# Substitutions in a minibinder against a Rhizobiaceae host attachment protein

Our target is a host attachment protein from Rhizobiaceae.

Target sequence: MSQTFAGRRGIAMKPRIPPDCWVVACNGGRALVMRNAGNAEHLNFIVMDSIIDLEPPTRMLGSDREGRVYQSVGNARSKVEQTDWHEQAEERFIDNIANKMSALARDKDINNLVLVAPPRALGRLRKQLAPHVQSLVSAELAKDLVKFEVSDIEKYFSG

Starting minibinder: MDRDEELRRIEQDINRRINRLWDKMDYVESSGGDSPAAEARYERLQDLAQRLFRELYAVRQARRQ

Computed backbone of the complex, before any changes:
Amino acid sequence: MSQTFAGRRGIAMKPRIPPDCWVVACNGGRALVMRNAGNAEHLNFIVMDSIIDLEPPTRMLGSDREGRVYQSVGNARSKVEQTDWHEQAEERFIDNIANKMSALARDKDINNLVLVAPPRALGRLRKQLAPHVQSLVSAELAKDLVKFEVSDIEKYFSG
Amino acid sequence: MDRDEELRRIEQDINRRINRLWDKMDYVESSGGDSPAAEARYERLQDLAQRLFRELYAVRQARRQ
Repeated sequence: MSQTFAGRRGIAMKPRIPPDCWVVACNGGRALVMRNAGNAEHLNFIVMDSIIDLEPPTRMLGSDREGRVYQSVGNARSKVEQTDWHEQAEERFIDNIANKMSALARDKDINNLVLVAPPRALGRLRKQLAPHVQSLVSAELAKDLVKFEVSDIEKYFSG
Repeated sequence: MDRDEELRRIEQDINRRINRLWDKMDYVESSGGDSPAAEARYERLQDLAQRLFRELYAVRQARRQ
């Protein structure tokens, strides 16, 4: 049973963010890794890392790996790959975030993690986290909050 | 004295700088491609972002005292 939705997140409910809880807010091209240095009633998020997808699409796909992939697949897939290009780049970015969170969890005392991302990114992020990091996830929120100011993100969860 | 008002203005300025940085990073993504110069610019923008968020936290903590 992979029914993690058994928890009562409620469609309108916002997760509670306890002291020292880490919050990863991301979308397909940006991420903020935050930690609550306050408490659940008075949030105080520290941005521990900020990541933007400036993966040079041409370089990452055209210098070492893209060239070999395109050559092995040929022209028959070129139109399909162009249609899915943006989605593939977003997936690689989410995988990178998952890898960074797994490395960070080895270095920090993370006991509680909340994931915040649009539904597609949220599902992928959850699946790509290392198992020990997955066990730390206490809540998920299907929202794109990355572009808001930190104080606005805190207000969203305080409300 | 208006210490909190001064800190509020500083916090607002840092938030504006973060927003402009986001715009610059979007521009680099759309125009930079994969050259070594584009990678260097990306790294500088990432470093700047981390510094701005650290400054933002410091100002926010000062306002809470």

All structures and binding changes here are computed from predicted interfaces, not measured.

## W22F

We begin with W22F, which underperforms the starting design, our reference, in silico. The binder's W22 lies in helix 1, against the target's R30 and I52. With phenylalanine there, the model cannot place the binder reliably. Perhaps a smaller ring with no polar group suits this partly charged patch less well.

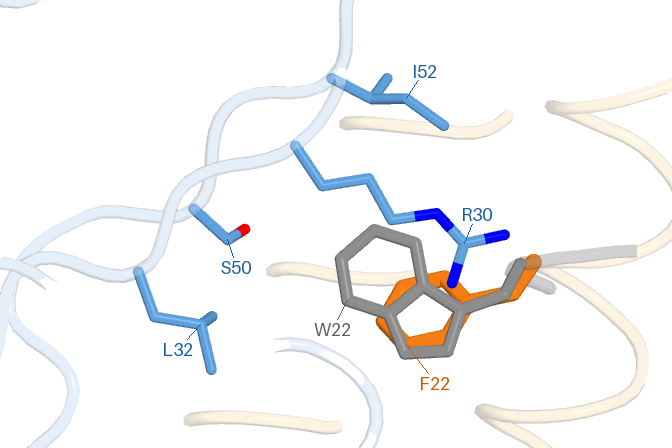
W22F, laid onto the earlier pose, near target R30, L32, S50 and I52, with the old side chain gray, the new one orange and target residues blue. Throughout, dashed lines are the polar contacts of just the one model drawn; only those that persist from model to model count as bonds in the text.

## D34I

Next comes D34I, and it runs about level with the reference. In the binder's loop, D34 touches the target's T58 and R59 and hydrogen-bonds to the R59 backbone. Isoleucine keeps no lasting contact, so those interactions appear dispensable.

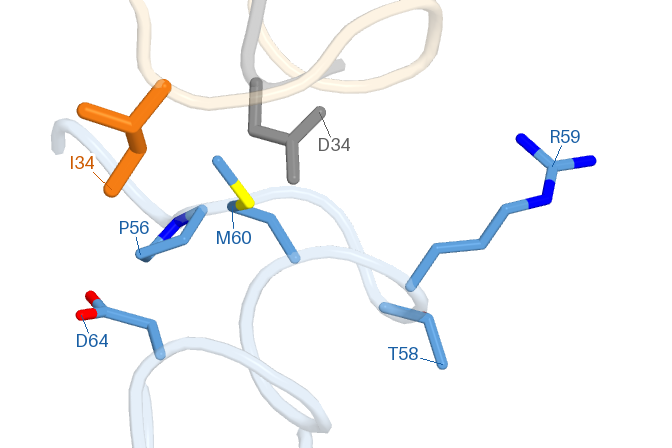
D34I with target P56, T58, R59, M60 and D64.

## S30P + Q50L

The pair S30P + Q50L outperforms the reference in silico. In the loop, proline reaches the target's P56 and P57, where serine had no stable partner. In helix 2, leucine replaces glutamine's hydrogen bond to target D49 with packing against that residue. Elsewhere, binder Y57 gains target F45, while binder D34 stops packing against target R59.

A stiffer loop or more nonpolar contact could explain the gain, but we cannot separate the two substitutions. Both enter the new reference.

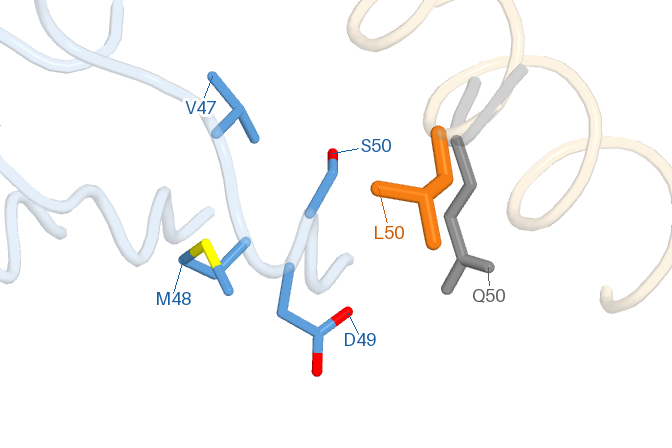
Q50L with target V47, M48, D49 and S50.

## E29M

With E29M, the prediction is essentially unchanged. The binder's loop residue E29 has no steady partner in this reference, whereas methionine lies along the target's D53, E55, P56 and P57. Extra contact with this loop evidently need not pay, and we keep glutamate.

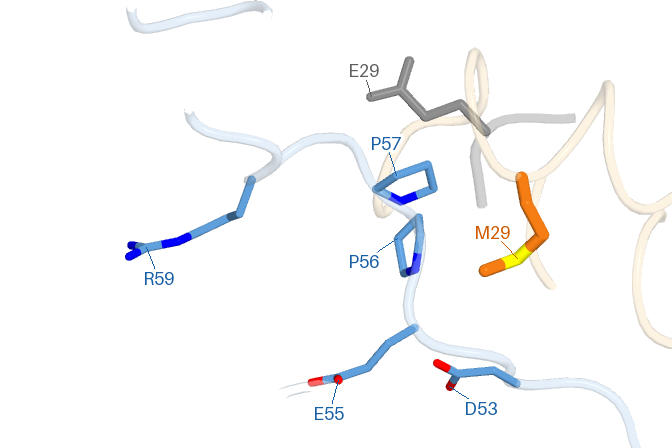
E29M with target D53, E55, P56, P57 and R59.

## F53Y

Now F53Y, which outperforms the reference in silico. Both rings sit on helix 2 and meet the same largely hydrophobic patch: target L32, V47, S50 and V150. The added hydroxyl shows no new hydrogen bond, so the contacts do not explain the improvement. We carry Y53 forward.

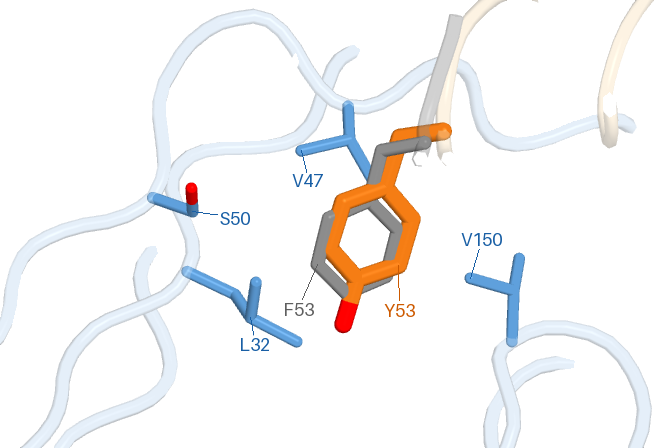
F53Y with target L32, V47, S50 and V150.

## S31D + Y42F + Y53W

Together, S31D + Y42F + Y53W underperform in silico. The binder's loop position 31 makes no steady contact either way, and on helix 2, F42 meets target L54 as tyrosine did. W53 keeps the hydrophobic patch and adds a hydrogen bond to target S50, but binder L56 loses target V150. The larger ring may disturb nearby packing, though any of these substitutions could be responsible.

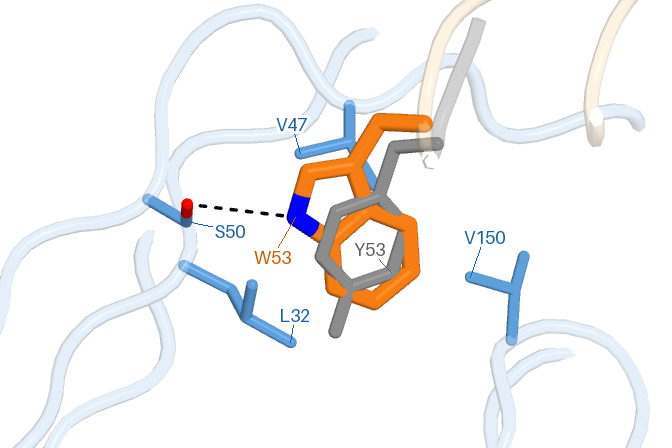
Y53W with target L32, V47, S50 and V150.

## L56I + R60Q

The variant L56I + R60Q underperforms by a wide margin in silico. In the reference, helix 2 rests L56 on target V150, while its R60 hydrogen-bonds to the target's F45 backbone and forms a salt bridge with target E154.

The variant's placement is too uncertain to read contacts from. Glutamine cannot make that salt bridge, and beta-branched isoleucine favors helices less than leucine, so both are plausible causes.

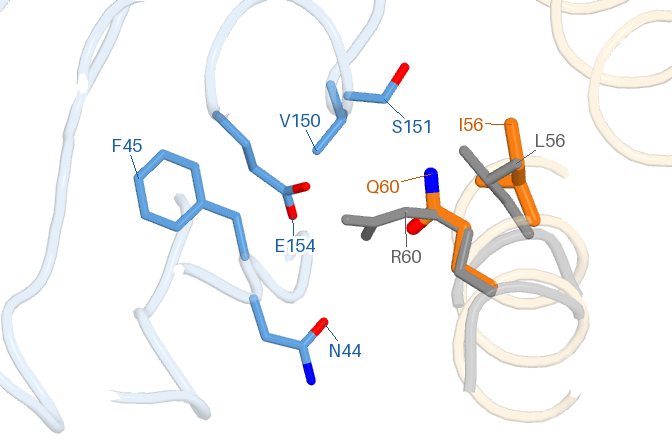
R60Q and L56I with target N44, F45, V150, S151 and E154.

## D34Y + Q61L

For D34Y + Q61L, we see the variant underperform in silico. In this reference, the binder's D34 forms a salt bridge with target R59. Tyrosine instead lies against target L54 and P56 and hydrogen-bonds to the L54 backbone. On helix 2, leucine gives up Q61's hydrogen bond to target N44 and finds no replacement, and binder Y57 loses target F45.

Since D34I was tolerated earlier, suspicion leans toward Q61L, without settling the matter.

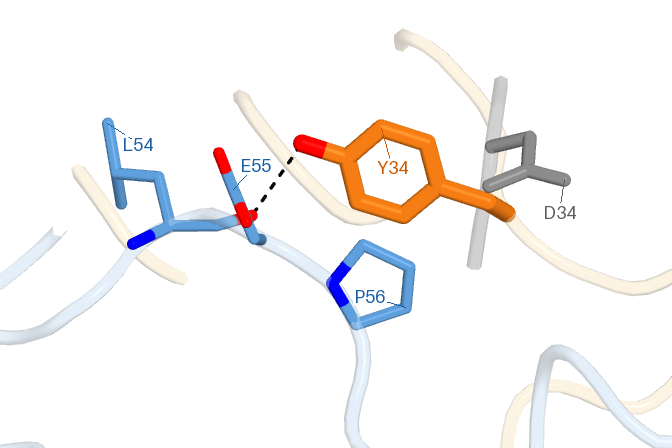
D34Y, with the old binder laid onto the new pose, beside target L54, E55 and P56.

## N15R + D26Q + P30H

In silico, N15R + D26Q + P30H underperforms the reference badly. On helix 1 of the reference, N15 touches and hydrogen-bonds to target E149, and D26 forms a salt bridge with target R30. The binder's loop residue P30 now rests against target T58.

No dependable binding arrangement emerges for the variant. Arginine might seem a natural partner for E149, but it is much longer than asparagine, and it arrives as an acidic group and a loop constraint are removed.

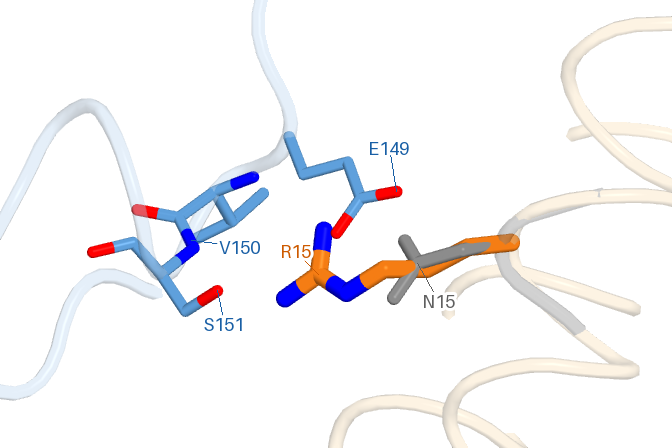
N15R, laid onto the earlier pose, with target E149, V150 and S151.

## W22Y + Q46R + Y57W

Our next variant, W22Y + Q46R + Y57W, outperforms the reference in silico. The binder shifts on the target. Its Y22 stays against target R30, leaves I52 and hydrogen-bonds to S50, something phenylalanine's ring could not do. On helix 2, position 46 trades contact with target I52 for a salt bridge to target D49. Binder W57 keeps target F45 and I46 and extends to A37 and N44.

A hydroxyl, a complementary charge and a broader ring could each help. They pass together into the reference.

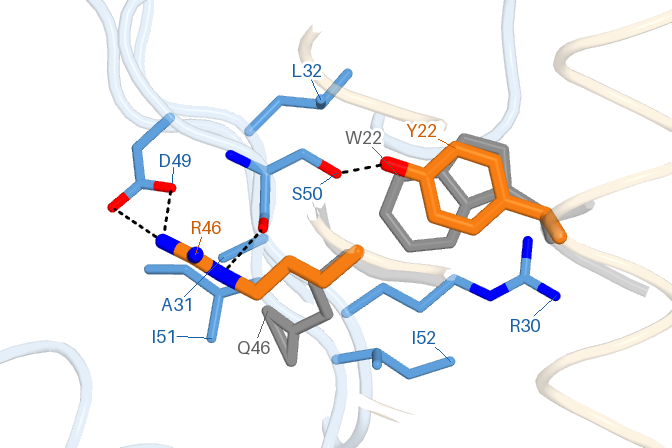
W22Y and Q46R with target R30, A31, L32, D49, S50, I51 and I52.

## M25G + Y42W + L50Y

The combination M25G + Y42W + L50Y underperforms in silico. Glycine removes helix 1's contact between M25 and target I52, and may loosen the helix too. Binder Y42 touches target I52 and L54, whereas tryptophan stretches along target D53, L54, E55 and P56. Binder Y50 loses leucine's contacts with target D49 and S50, and the pose moves. The broader loop contact apparently fails to offset what is lost along the target's strand.

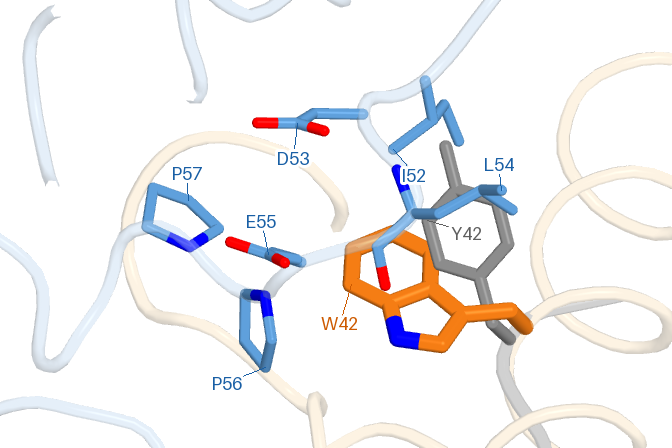
Y42W, with the old binder laid onto the new pose, beside target I52, D53, L54, E55, P56 and P57.

## L56Y + W57D

With L56Y + W57D, the design underperforms heavily in silico. In the reference, binder L56 only grazes target V150, while W57 covers target A37, N44, F45 and I46. The model finds no trustworthy pose for the variant. A small, charged aspartate probably suits that mostly nonpolar surface poorly, although a bulky tyrosine next door could also interfere.

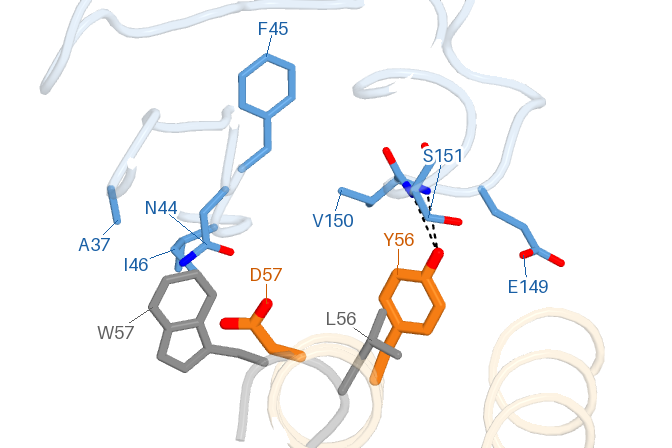
W57D and L56Y with target A37, N44, F45, I46, E149, V150 and S151.

## N15Y + D26Y + L56A

Here N15Y + D26Y + L56A underperforms sharply in silico. Binder Y15 loses asparagine's hydrogen bond to target E149, but touches E149 and V150 and bonds to the V150 backbone. Binder Y26 reaches target I52, where D26 no longer has a steady partner, and A56 loses leucine's light touch on V150.

The pose shifts: binder W57 gains a hydrogen bond to target N44 but loses A37 and F45, and binder R60 meets target V150. The new contacts may come at the expense of a well-seated W57.

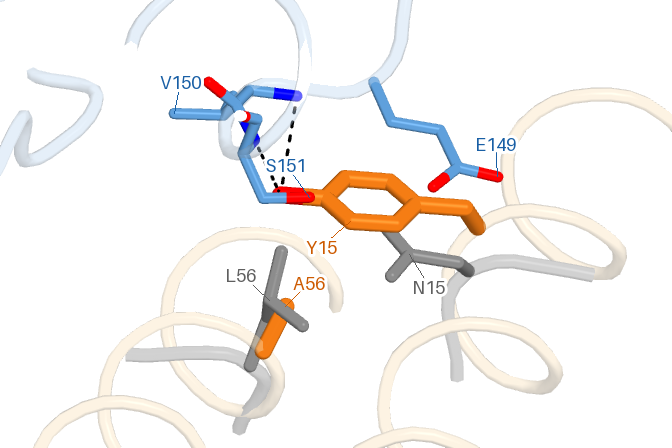
N15Y and L56A with target E149, V150 and S151.

## L50R

On its own, L50R roughly matches the reference. The binder's leucine lies against target D49 and S50, while arginine forms a salt bridge with D49 in a shifted pose. The charge pair seems to be a fair exchange for the packing, perhaps because binder R46 already pairs with D49 in the reference. Leucine stays.

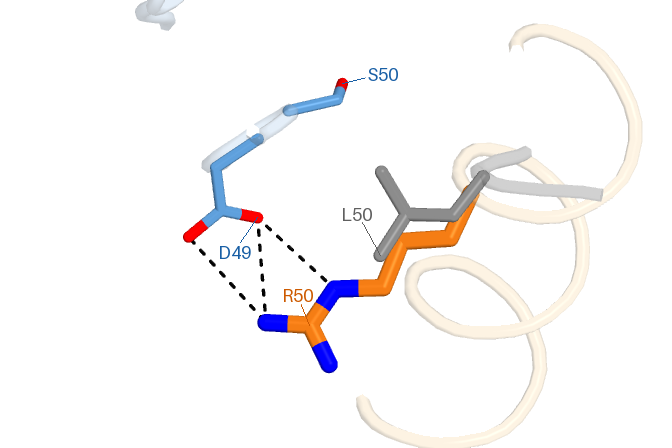
L50R with target D49 and S50.

## D34T + W57F

When we make D34T + W57F, the variant underperforms in silico. Neither residue at binder position 34 holds a steady contact here. Binder F57 retains target A37, N44 and I46 but loses F45. The pose shifts, and binder R60 also loses its hydrogen bond to the F45 backbone. That points toward the smaller ring, although it is not tested alone.

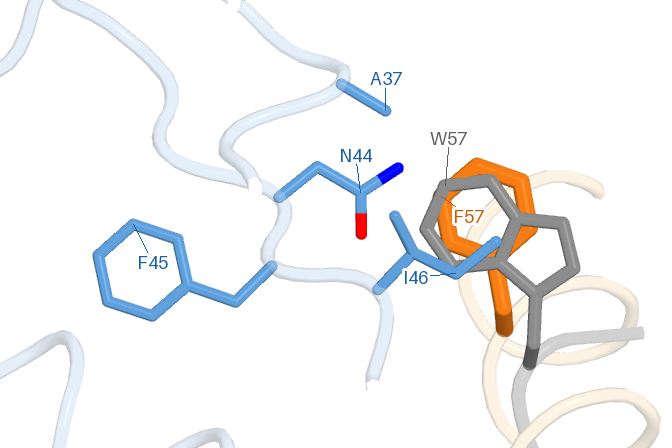
W57F with target A37, N44, F45 and I46.

## P36D + Y42N

The variant P36D + Y42N outperforms the reference in silico. Position 36, early in the binder's helix 2, has no stable target contact before or after. At position 42, tyrosine's packing against target I52 and L54 gives way to asparagine's hydrogen bonds with target D53 and the L54 backbone. Binder M25 and L45 now reach L54 as well.

A short polar side chain may let these hydrophobic neighbors close in, though D36 could contribute through the helix itself. We keep both substitutions.

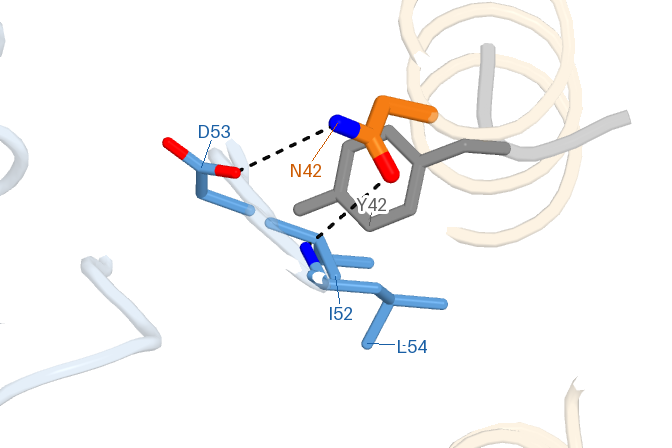
Y42N, with the old binder laid onto the new pose, beside target I52, D53 and L54.

## What this target wants from a binder

Our best design carries W22Y + S30P + P36D + Y42N + Q46R + Q50L + F53Y + Y57W. It far outperforms the start in silico, and its interface is predicted with confidence.

Final sequence: MDRDEELRRIEQDINRRINRLYDKMDYVEPSGGDSDAAEARNERLRDLALRLYRELWAVRQARRQ

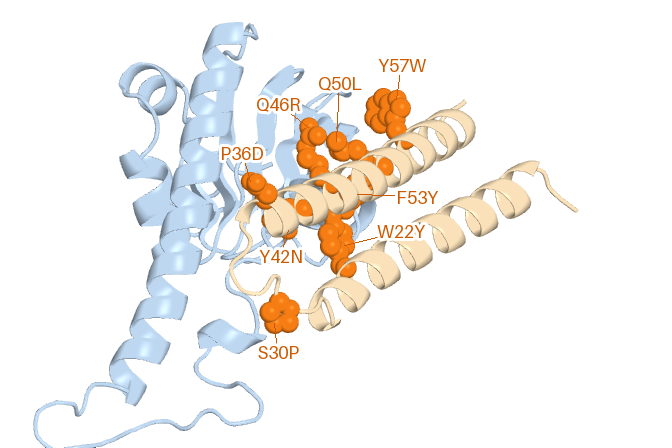
The final complex, with the target pale blue, the binder pale orange and side chains that differ from the start as orange spheres.

The predictions favor aromatic side chains along the target's strands. Binder Y53 covers target L32, V47, S50 and V150, and tyrosine's advantage over phenylalanine there is the only gain isolated to one substitution. Binder W57 spans target A37, N44, F45 and I46, while binder Y22 meets target R30 and I52 and hydrogen-bonds to S50.

Around these rings, the predictions favor matched polar partners. Binder R46 pairs with target D49, and binder R60 and R64 with target E154, the latter arginines also bonding to the target's backbone. Binder N15 bonds to target E149, and binder Q61 to target N44. At the target's D53 and L54, the favored arrangement is a small polar N42 on the binder, with its M25, V28 and L45 gathered around L54.

Binder position 50 accepts leucine or arginine, and loop positions 29 and 34 each tolerate a hydrophobic replacement. Avoid phenylalanine at binder position 22. Be wary, too, of shrinking or charging W57, neutralizing R60, or replacing N15 or L56, though these warnings rest on combined substitutions. Added contacts alone do not reliably improve predicted binding.